The target was a phage gp6-like head-tail connector protein, or possibly one domain of it: MEETKQFHPLLAVFKERMKIFHDAEDGNLSRMLTSSEKAILDLTGAFDLSDSRTEELVLERARYLYNDQVEFFFTNFQGELLELSLQNHPIGGKEC

The starting binder was a 112-residue nanobody: EVQLVESGGGLVQAGGSLRLSCVASGISIELKVMAWYRQPPGNERDWVATILGGLSAYADSVKGRFTVSRDNAKNTLYLQMNSLEPEDTATYYCWDVRNKIWGQGTLVTVSS

Modelled complex:
């Protein structure tokens, strides 16, 4: 009987990107990805991660968080965050 | 409870200037994406300007004439409107991207 573990869907991609080849931190990494997803969705107004730019921002924020540098993420990505937010702005009569 | 209240609208002659204010309560506007929209009479709401951190973006029709800014101490968003044209006549709304909340609007009428 195997326990079902619910890790963030980007965990495998994130570990590959960070060159993490062990599973010892999987819970912590998943938590960082979950925290980062919420932050990016809240900030940009995106509904989900279907846009690859939204996904990339989640991965980048998680990378900053993992490296104990998250306080620099906002400043470094203001331009990308603004652009993505503008795409999610309501447009009267267009997307009803 | 989050509320946004716009003010500063009124009647102004073409070429004039006006500054709109949006006072937020129940939420801090610091480090948030905040926007101005406008709704001309009988038309849909149009995006005007957005601010995030030290960056801002503007619709082409207002670029160079309008400036969005904020005062974090007063939790207030501003829209400085210069070189106003009759086509700028609209009800102006501030909008909170995260909570998807609109203010009640302030009417700007630009006479020729």

The site took in two helical stretches of the target, Leu41 to Thr44 and Phe74 to Asn88, along with loop residues including Gly45, Phe47, His89 and Pro90. Numbering runs sequentially along each chain, with no antibody scheme. Every structure and binding outcome here came from computation, and none was measured. Each design was made from, and compared with, the best so far, called the reference.

The first design put glycine in place of both Leu52 and Lys100, and it scored far below the starting nanobody. Leu52, in CDR2, had rested against the target's Phe74, Leu81 and Leu82, while Lys100 in CDR3 only grazed target Gly45. No reliable pose emerged, but losing the leucine's hydrophobic bulk seemed the likelier cause.

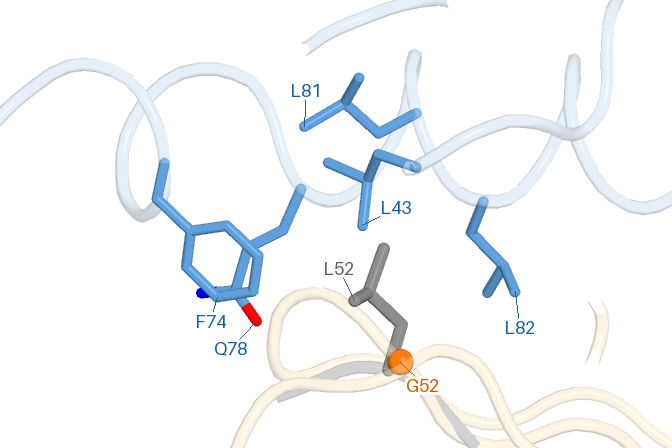
Glycine in place of Leu52, laid onto the earlier pose near target Phe74, Leu81 and Leu82, with the old side chain gray, the new residue orange and the target blue. Throughout, dashed lines are the polar contacts of just the one model drawn; the text counts only contacts that most of the models share.

With isoleucine in place of Val33, glutamine in place of Leu52 and tyrosine in place of Trp95, predicted binding was much weaker. Val33 in CDR1 had touched the target's Leu43 and Ser85, and Trp95 in CDR3 its His89 and Pro90. The complex could not be modelled with confidence, though a polar amide would be expected to suit Leu52's greasy surroundings poorly.

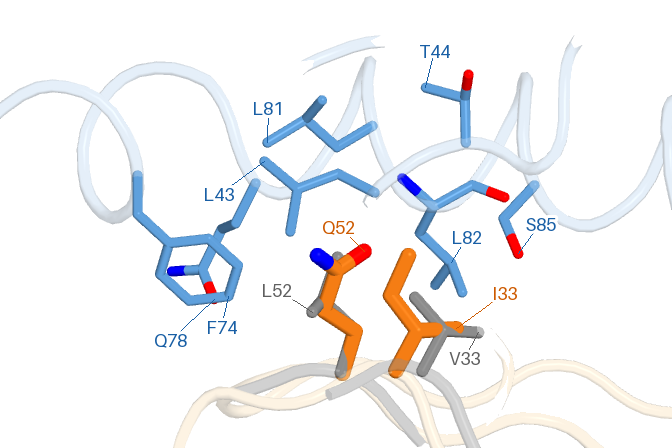
Glutamine at 52 and isoleucine at 33, with target Leu43, Phe74, Leu81, Leu82 and Ser85.

Methionine in place of Leu31 and proline in place of Val33 were together predicted to stabilize the complex. Met31 kept the contact with target Phe74, Pro33 held on to Leu43 but not Ser85, and the binder's Val97 newly reached target His89. These small shifts did not clearly explain the gain. Both CDR1 mutations went into the new reference.

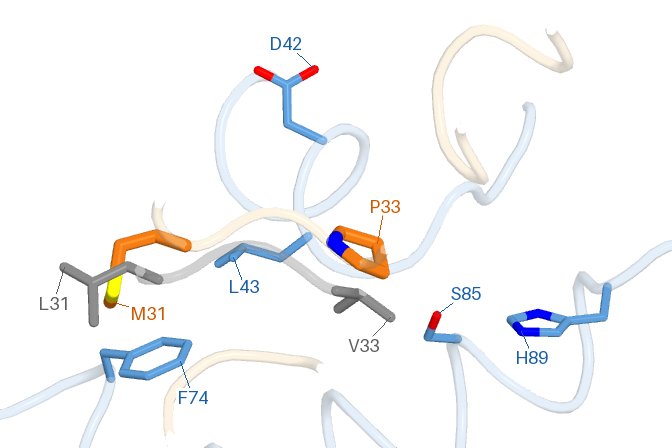
Proline at 33 and methionine at 31, with target Leu43, Phe74, Ser85 and His89.

A design with leucine in place of Gly53, aspartate in place of Ala57 and glutamine in place of Arg98 scored far below that reference. Gly53 had lain at the edge of target Phe74 and Gln78, Ala57 had skimmed Leu82 and Leu86, and Arg98 had formed a salt bridge with Asp42. With no dependable pose, a charge beside two leucines and the loss of an ion pair were both plausible causes.

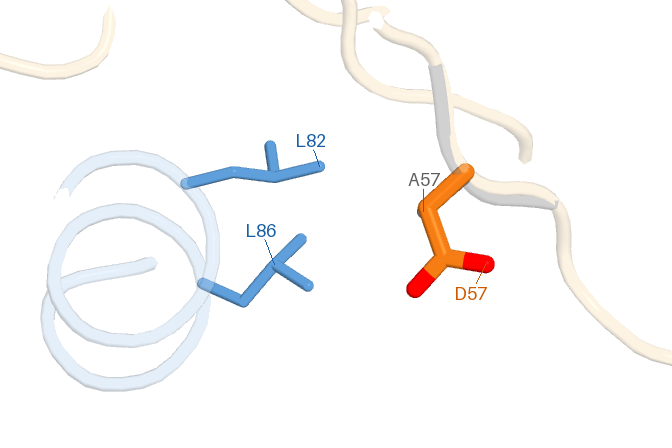
Aspartate in place of Ala57, laid onto the earlier pose beside target Leu82 and Leu86.

Alanine in place of Pro33, tyrosine in place of Gly53 and isoleucine in place of Gly54 made predicted binding weaker. Tyr53 did settle against the target's Phe74 and Gln78, but Ala33 only brushed Leu43, and Ile54 made as little contact as the glycine had. The binder's Leu55 also left target Leu82. The lost packing may have outweighed what the ring added.

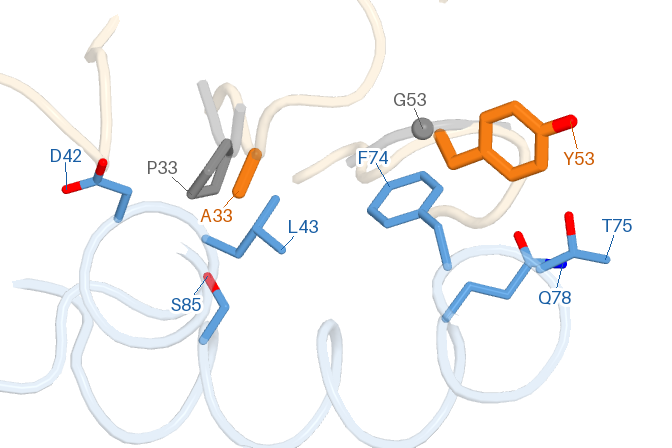
Tyrosine at 53 and alanine at 33, with target Leu43, Phe74, Gln78 and Ser85.

Tyrosine in place of Gly54 plus tryptophan in place of Arg98 was predicted to destabilize the complex severely. Gly54 had hardly touched target Gln78, so there was little contact to lose there. Tryptophan, however, cannot supply the positive charge that had paired with target Asp42. That explanation remained tentative, since the pose was uncertain.

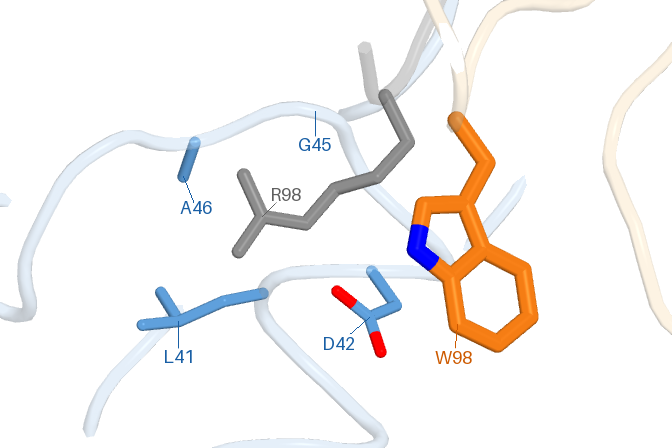
Tryptophan in place of Arg98, with target Leu41, Asp42 and Gly45.

Next came valine in place of Pro33, leucine in place of Gly53 and glycine in place of Val97, and the design scored above the reference. Leu53 lay against the target's Leu43 and Phe74, while neighbouring Leu52 traded Phe74 for Leu43. Val33 touched Leu43 and Ser85 and made a backbone-to-backbone hydrogen bond with Asp42. Gly97 gave up the contact with His89, and the binder's Lys32 reached target Asp42, though close to the like-charged target Lys38.

Fuller coverage of the hydrophobic patch may have helped, but no mutation was isolated. The result also suggested that Leu53 had not been the trouble in its earlier appearance. All three mutations were carried forward.

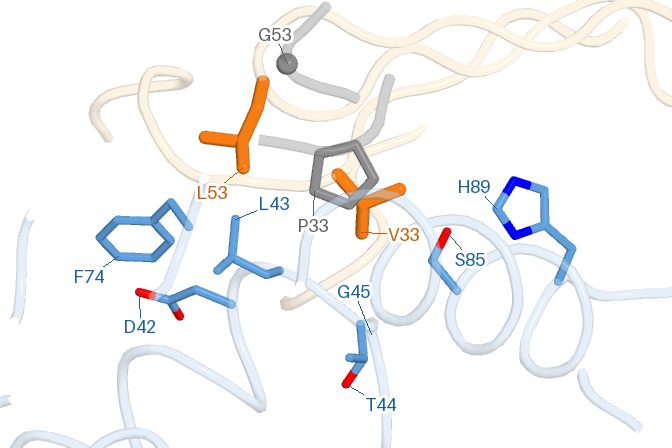
Valine at 33 and leucine at 53, with target Asp42, Leu43, Phe74 and Ser85.

Predicted binding fell sharply with tryptophan in place of both Lys32 and Leu52 and histidine in place of Lys100. In the reference, Lys32 had leaned on target Asp42, Leu52 had nestled among Leu43, Leu81 and Leu82, and Lys100 had hydrogen-bonded to the backbone of Gly45. No convincing pose was found. Tryptophan may simply have been too large for the leucine's space.

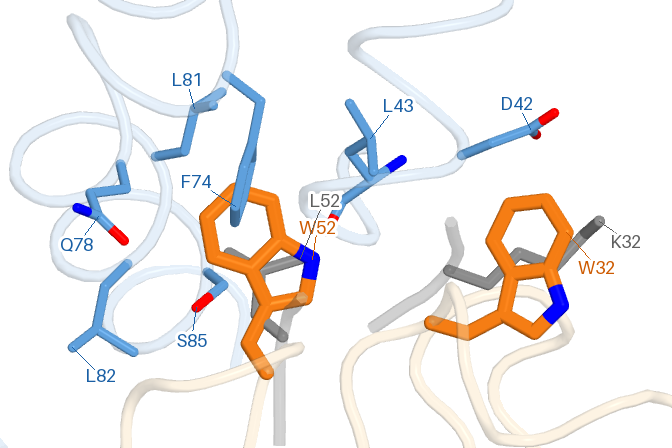
Tryptophan at 52 and 32, with target Asp42, Leu43, Leu81 and Leu82.

Proline in place of Val33, this time alone, gave stronger predicted binding. Proline has no backbone NH to donate, and the hydrogen bond to target Asp42 disappeared, but the packing on Leu43 and Ser85 survived. The binder's Met31 now reached Leu43 too, and Lys32 was no longer near target Lys38. The rigid ring may have held CDR1 in a better-fitting shape. This design became the reference.

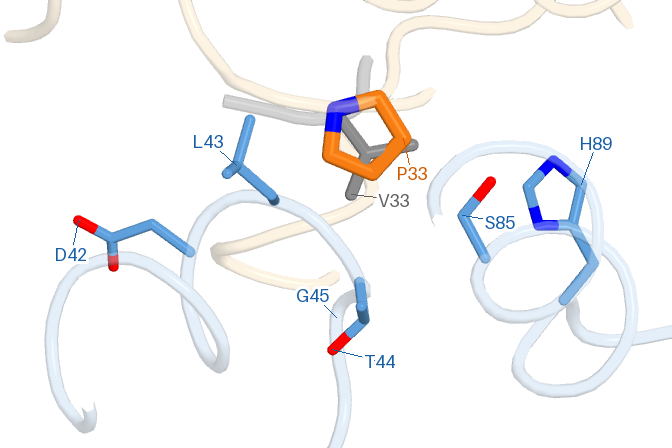
Proline in place of Val33, with target Asp42, Leu43 and Ser85.

The design carrying isoleucine in place of Leu55, alanine in place of Gly97 and tyrosine in place of Arg98 scored well below it. Ile55 preserved the contacts with target Gln78 and Leu82, and Ala97 touched nothing consistently. Tyr98 still packed on Asp42 and hydrogen-bonded to target Lys38, but the salt bridge was gone. The binder's Met31 also lost Leu43, and Lys100 its bond to Gly45. Once more, a neutral residue seemed a poor substitute for the arginine.

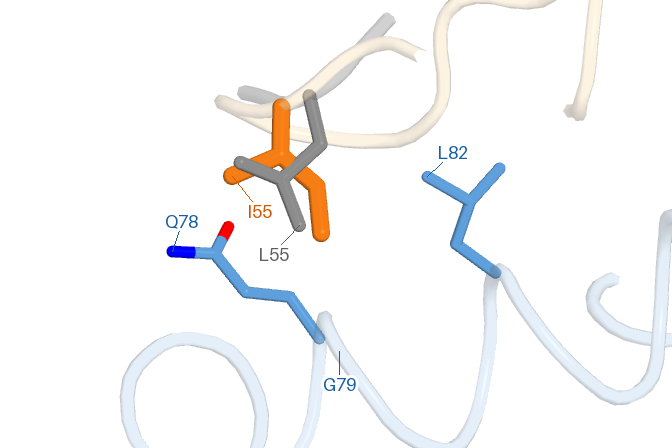
Isoleucine in place of Leu55, with target Gln78, Gly79 and Leu82.

Tyrosine in place of Met31, histidine in place of Thr50 and phenylalanine in place of Leu53 were predicted to destabilize the complex. His50, in CDR2, kept threonine's contacts with target Leu86 and His89 and added a hydrogen bond to Ser85. But Tyr31 lost Phe74, and Phe53 lost Leu43 and Gln78. The binder's Tyr37 swapped its hydrogen bond from target Pro90 to His89, and Gly54 lost its backbone bond to Gln78. The two aromatic rings perhaps fitted the Leu43 and Phe74 surface less closely than the aliphatic chains had.

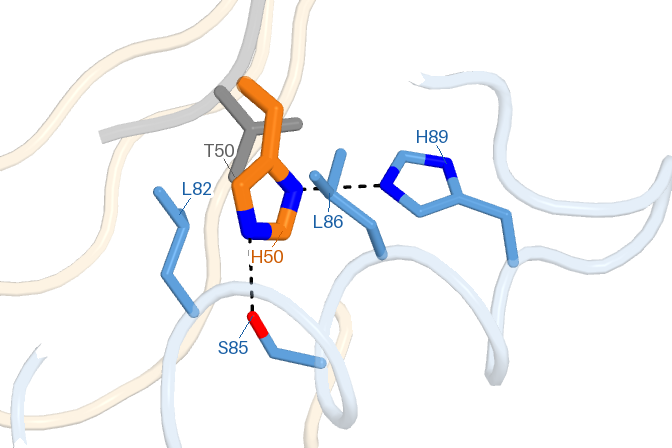
Histidine in place of Thr50, with target Ser85, Leu86 and His89.

With glutamine in place of Pro33 and tyrosine in place of Leu55, the design scored far below the reference. Compact nonpolar residues, lying on target Leu43 and Leu82 respectively, had given way to longer, more polar ones. Either could have been responsible, and there was no trustworthy pose to consult.

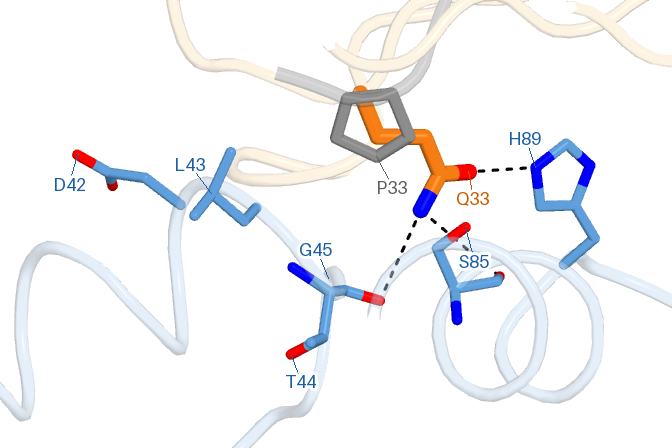
Glutamine in place of Pro33, with target Asp42, Leu43 and Ser85.

Glutamate in place of Leu52 and tryptophan in place of Leu55 left predicted binding far weaker. Both leucines had shared the target's Leu82. The model did not settle on a pose, but burying a carboxylate among leucines is usually costly, and the large indole may have added crowding.

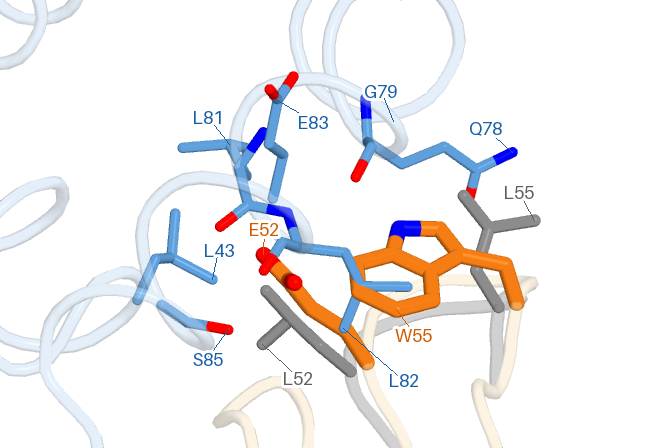
Glutamate at 52 and tryptophan at 55, laid onto the earlier pose near target Leu43, Gln78, Leu81 and Leu82.

Another design combined leucine in place of Pro33, isoleucine in place of Thr50 and serine in place of Leu52, and its predicted binding was much weaker. Leu33 regained the backbone bond to target Asp42 but packed on Thr44 instead of Leu43. Ile50, lacking a hydroxyl, could not hydrogen-bond to His89. Ser52 bonded to the backbone of Leu43 but left Leu81 and Leu82 without their partner, and the binder's Met31 lost both Leu43 and Phe74. The new polar bonds apparently could not repay so much hydrophobic contact.

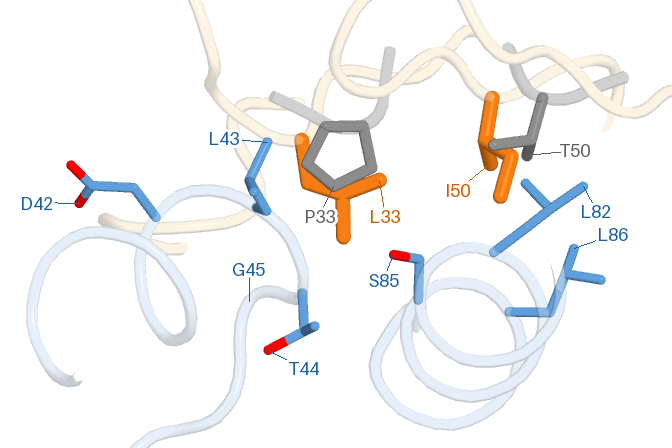
Leucine at 33 and isoleucine at 50, with target Asp42, Thr44, Ser85 and Leu86.

Arginine in place of Gly54, tyrosine in place of Gly97 and valine in place of Arg98 were predicted to destabilize the complex greatly. Arg54 scarcely reached the target, Tyr97 lay against its Ser85 and Asn88, and Val98 touched Asp42 without any charge pairing. The whole pose shifted, creating a salt bridge from the binder's Arg45 to target Glu95 but pulling Tyr37 off His89. The rearrangement made the blame hard to assign.

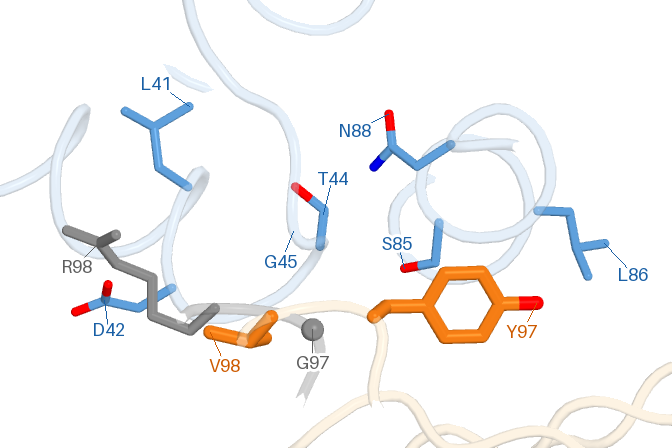
Valine at 98 and tyrosine at 97, with target Asp42, Ser85 and Asn88.

Glutamine in place of Gly54, on its own, scored about level with the reference, which was kept. The hydrogen bond to target Gln78 came from the binder's backbone and persisted, which probably explains why the side chain mattered so little.

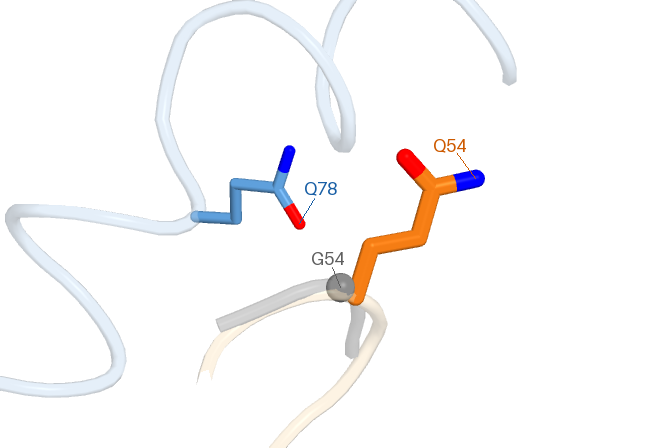
Glutamine in place of Gly54, beside target Gln78.

The best design overall was therefore the one that restored proline as a single mutation. It differed from the starting nanobody by Met31, Pro33, Leu53 and Gly97, scored far above it, and had a confidently predicted interface.

Its sequence was: EVQLVESGGGLVQAGGSLRLSCVASGISIEMKPMAWYRQPPGNERDWVATILLGLSAYADSVKGRFTVSRDNAKNTLYLQMNSLEPEDTATYYCWDGRNKIWGQGTLVTVSS

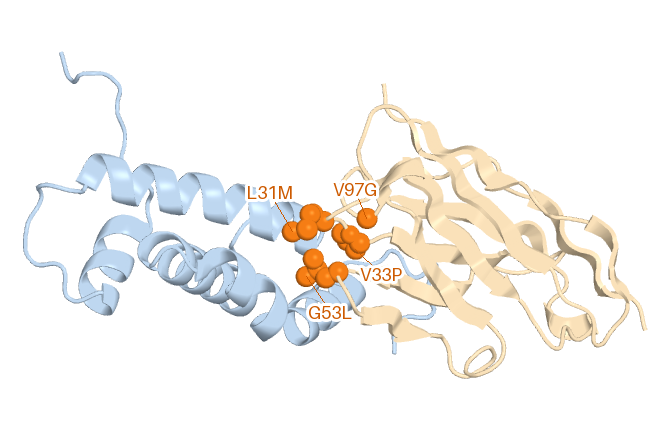
The final complex, with the target pale blue, the binder pale orange and the side chains that differ from the start as orange spheres.

Against this target, the predictions favored covering Leu43, Phe74, Leu81 and Leu82 with medium-sized nonpolar side chains: methionine at binder position 31, proline at 33 and leucines at 52, 53 and 55. They also favored Arg98 opposite target Asp42, and Thr50 hydrogen-bonded to His89. The binder's Tyr37, Trp95 and Trp102 supplied aromatic packing around target Pro90, and Trp47 met Leu86, though these were little tested. Position 54 worked through its backbone and accepted glutamine.

The changes to avoid, going by these predictions, were a tiny, polar, charged or oversized residue at 52, loss of the positive charge at 98, and aromatic rings at 31, 53 or 55. Those warnings all rest on designs with several mutations, whereas the preference for proline over valine at 33 came from a direct comparison.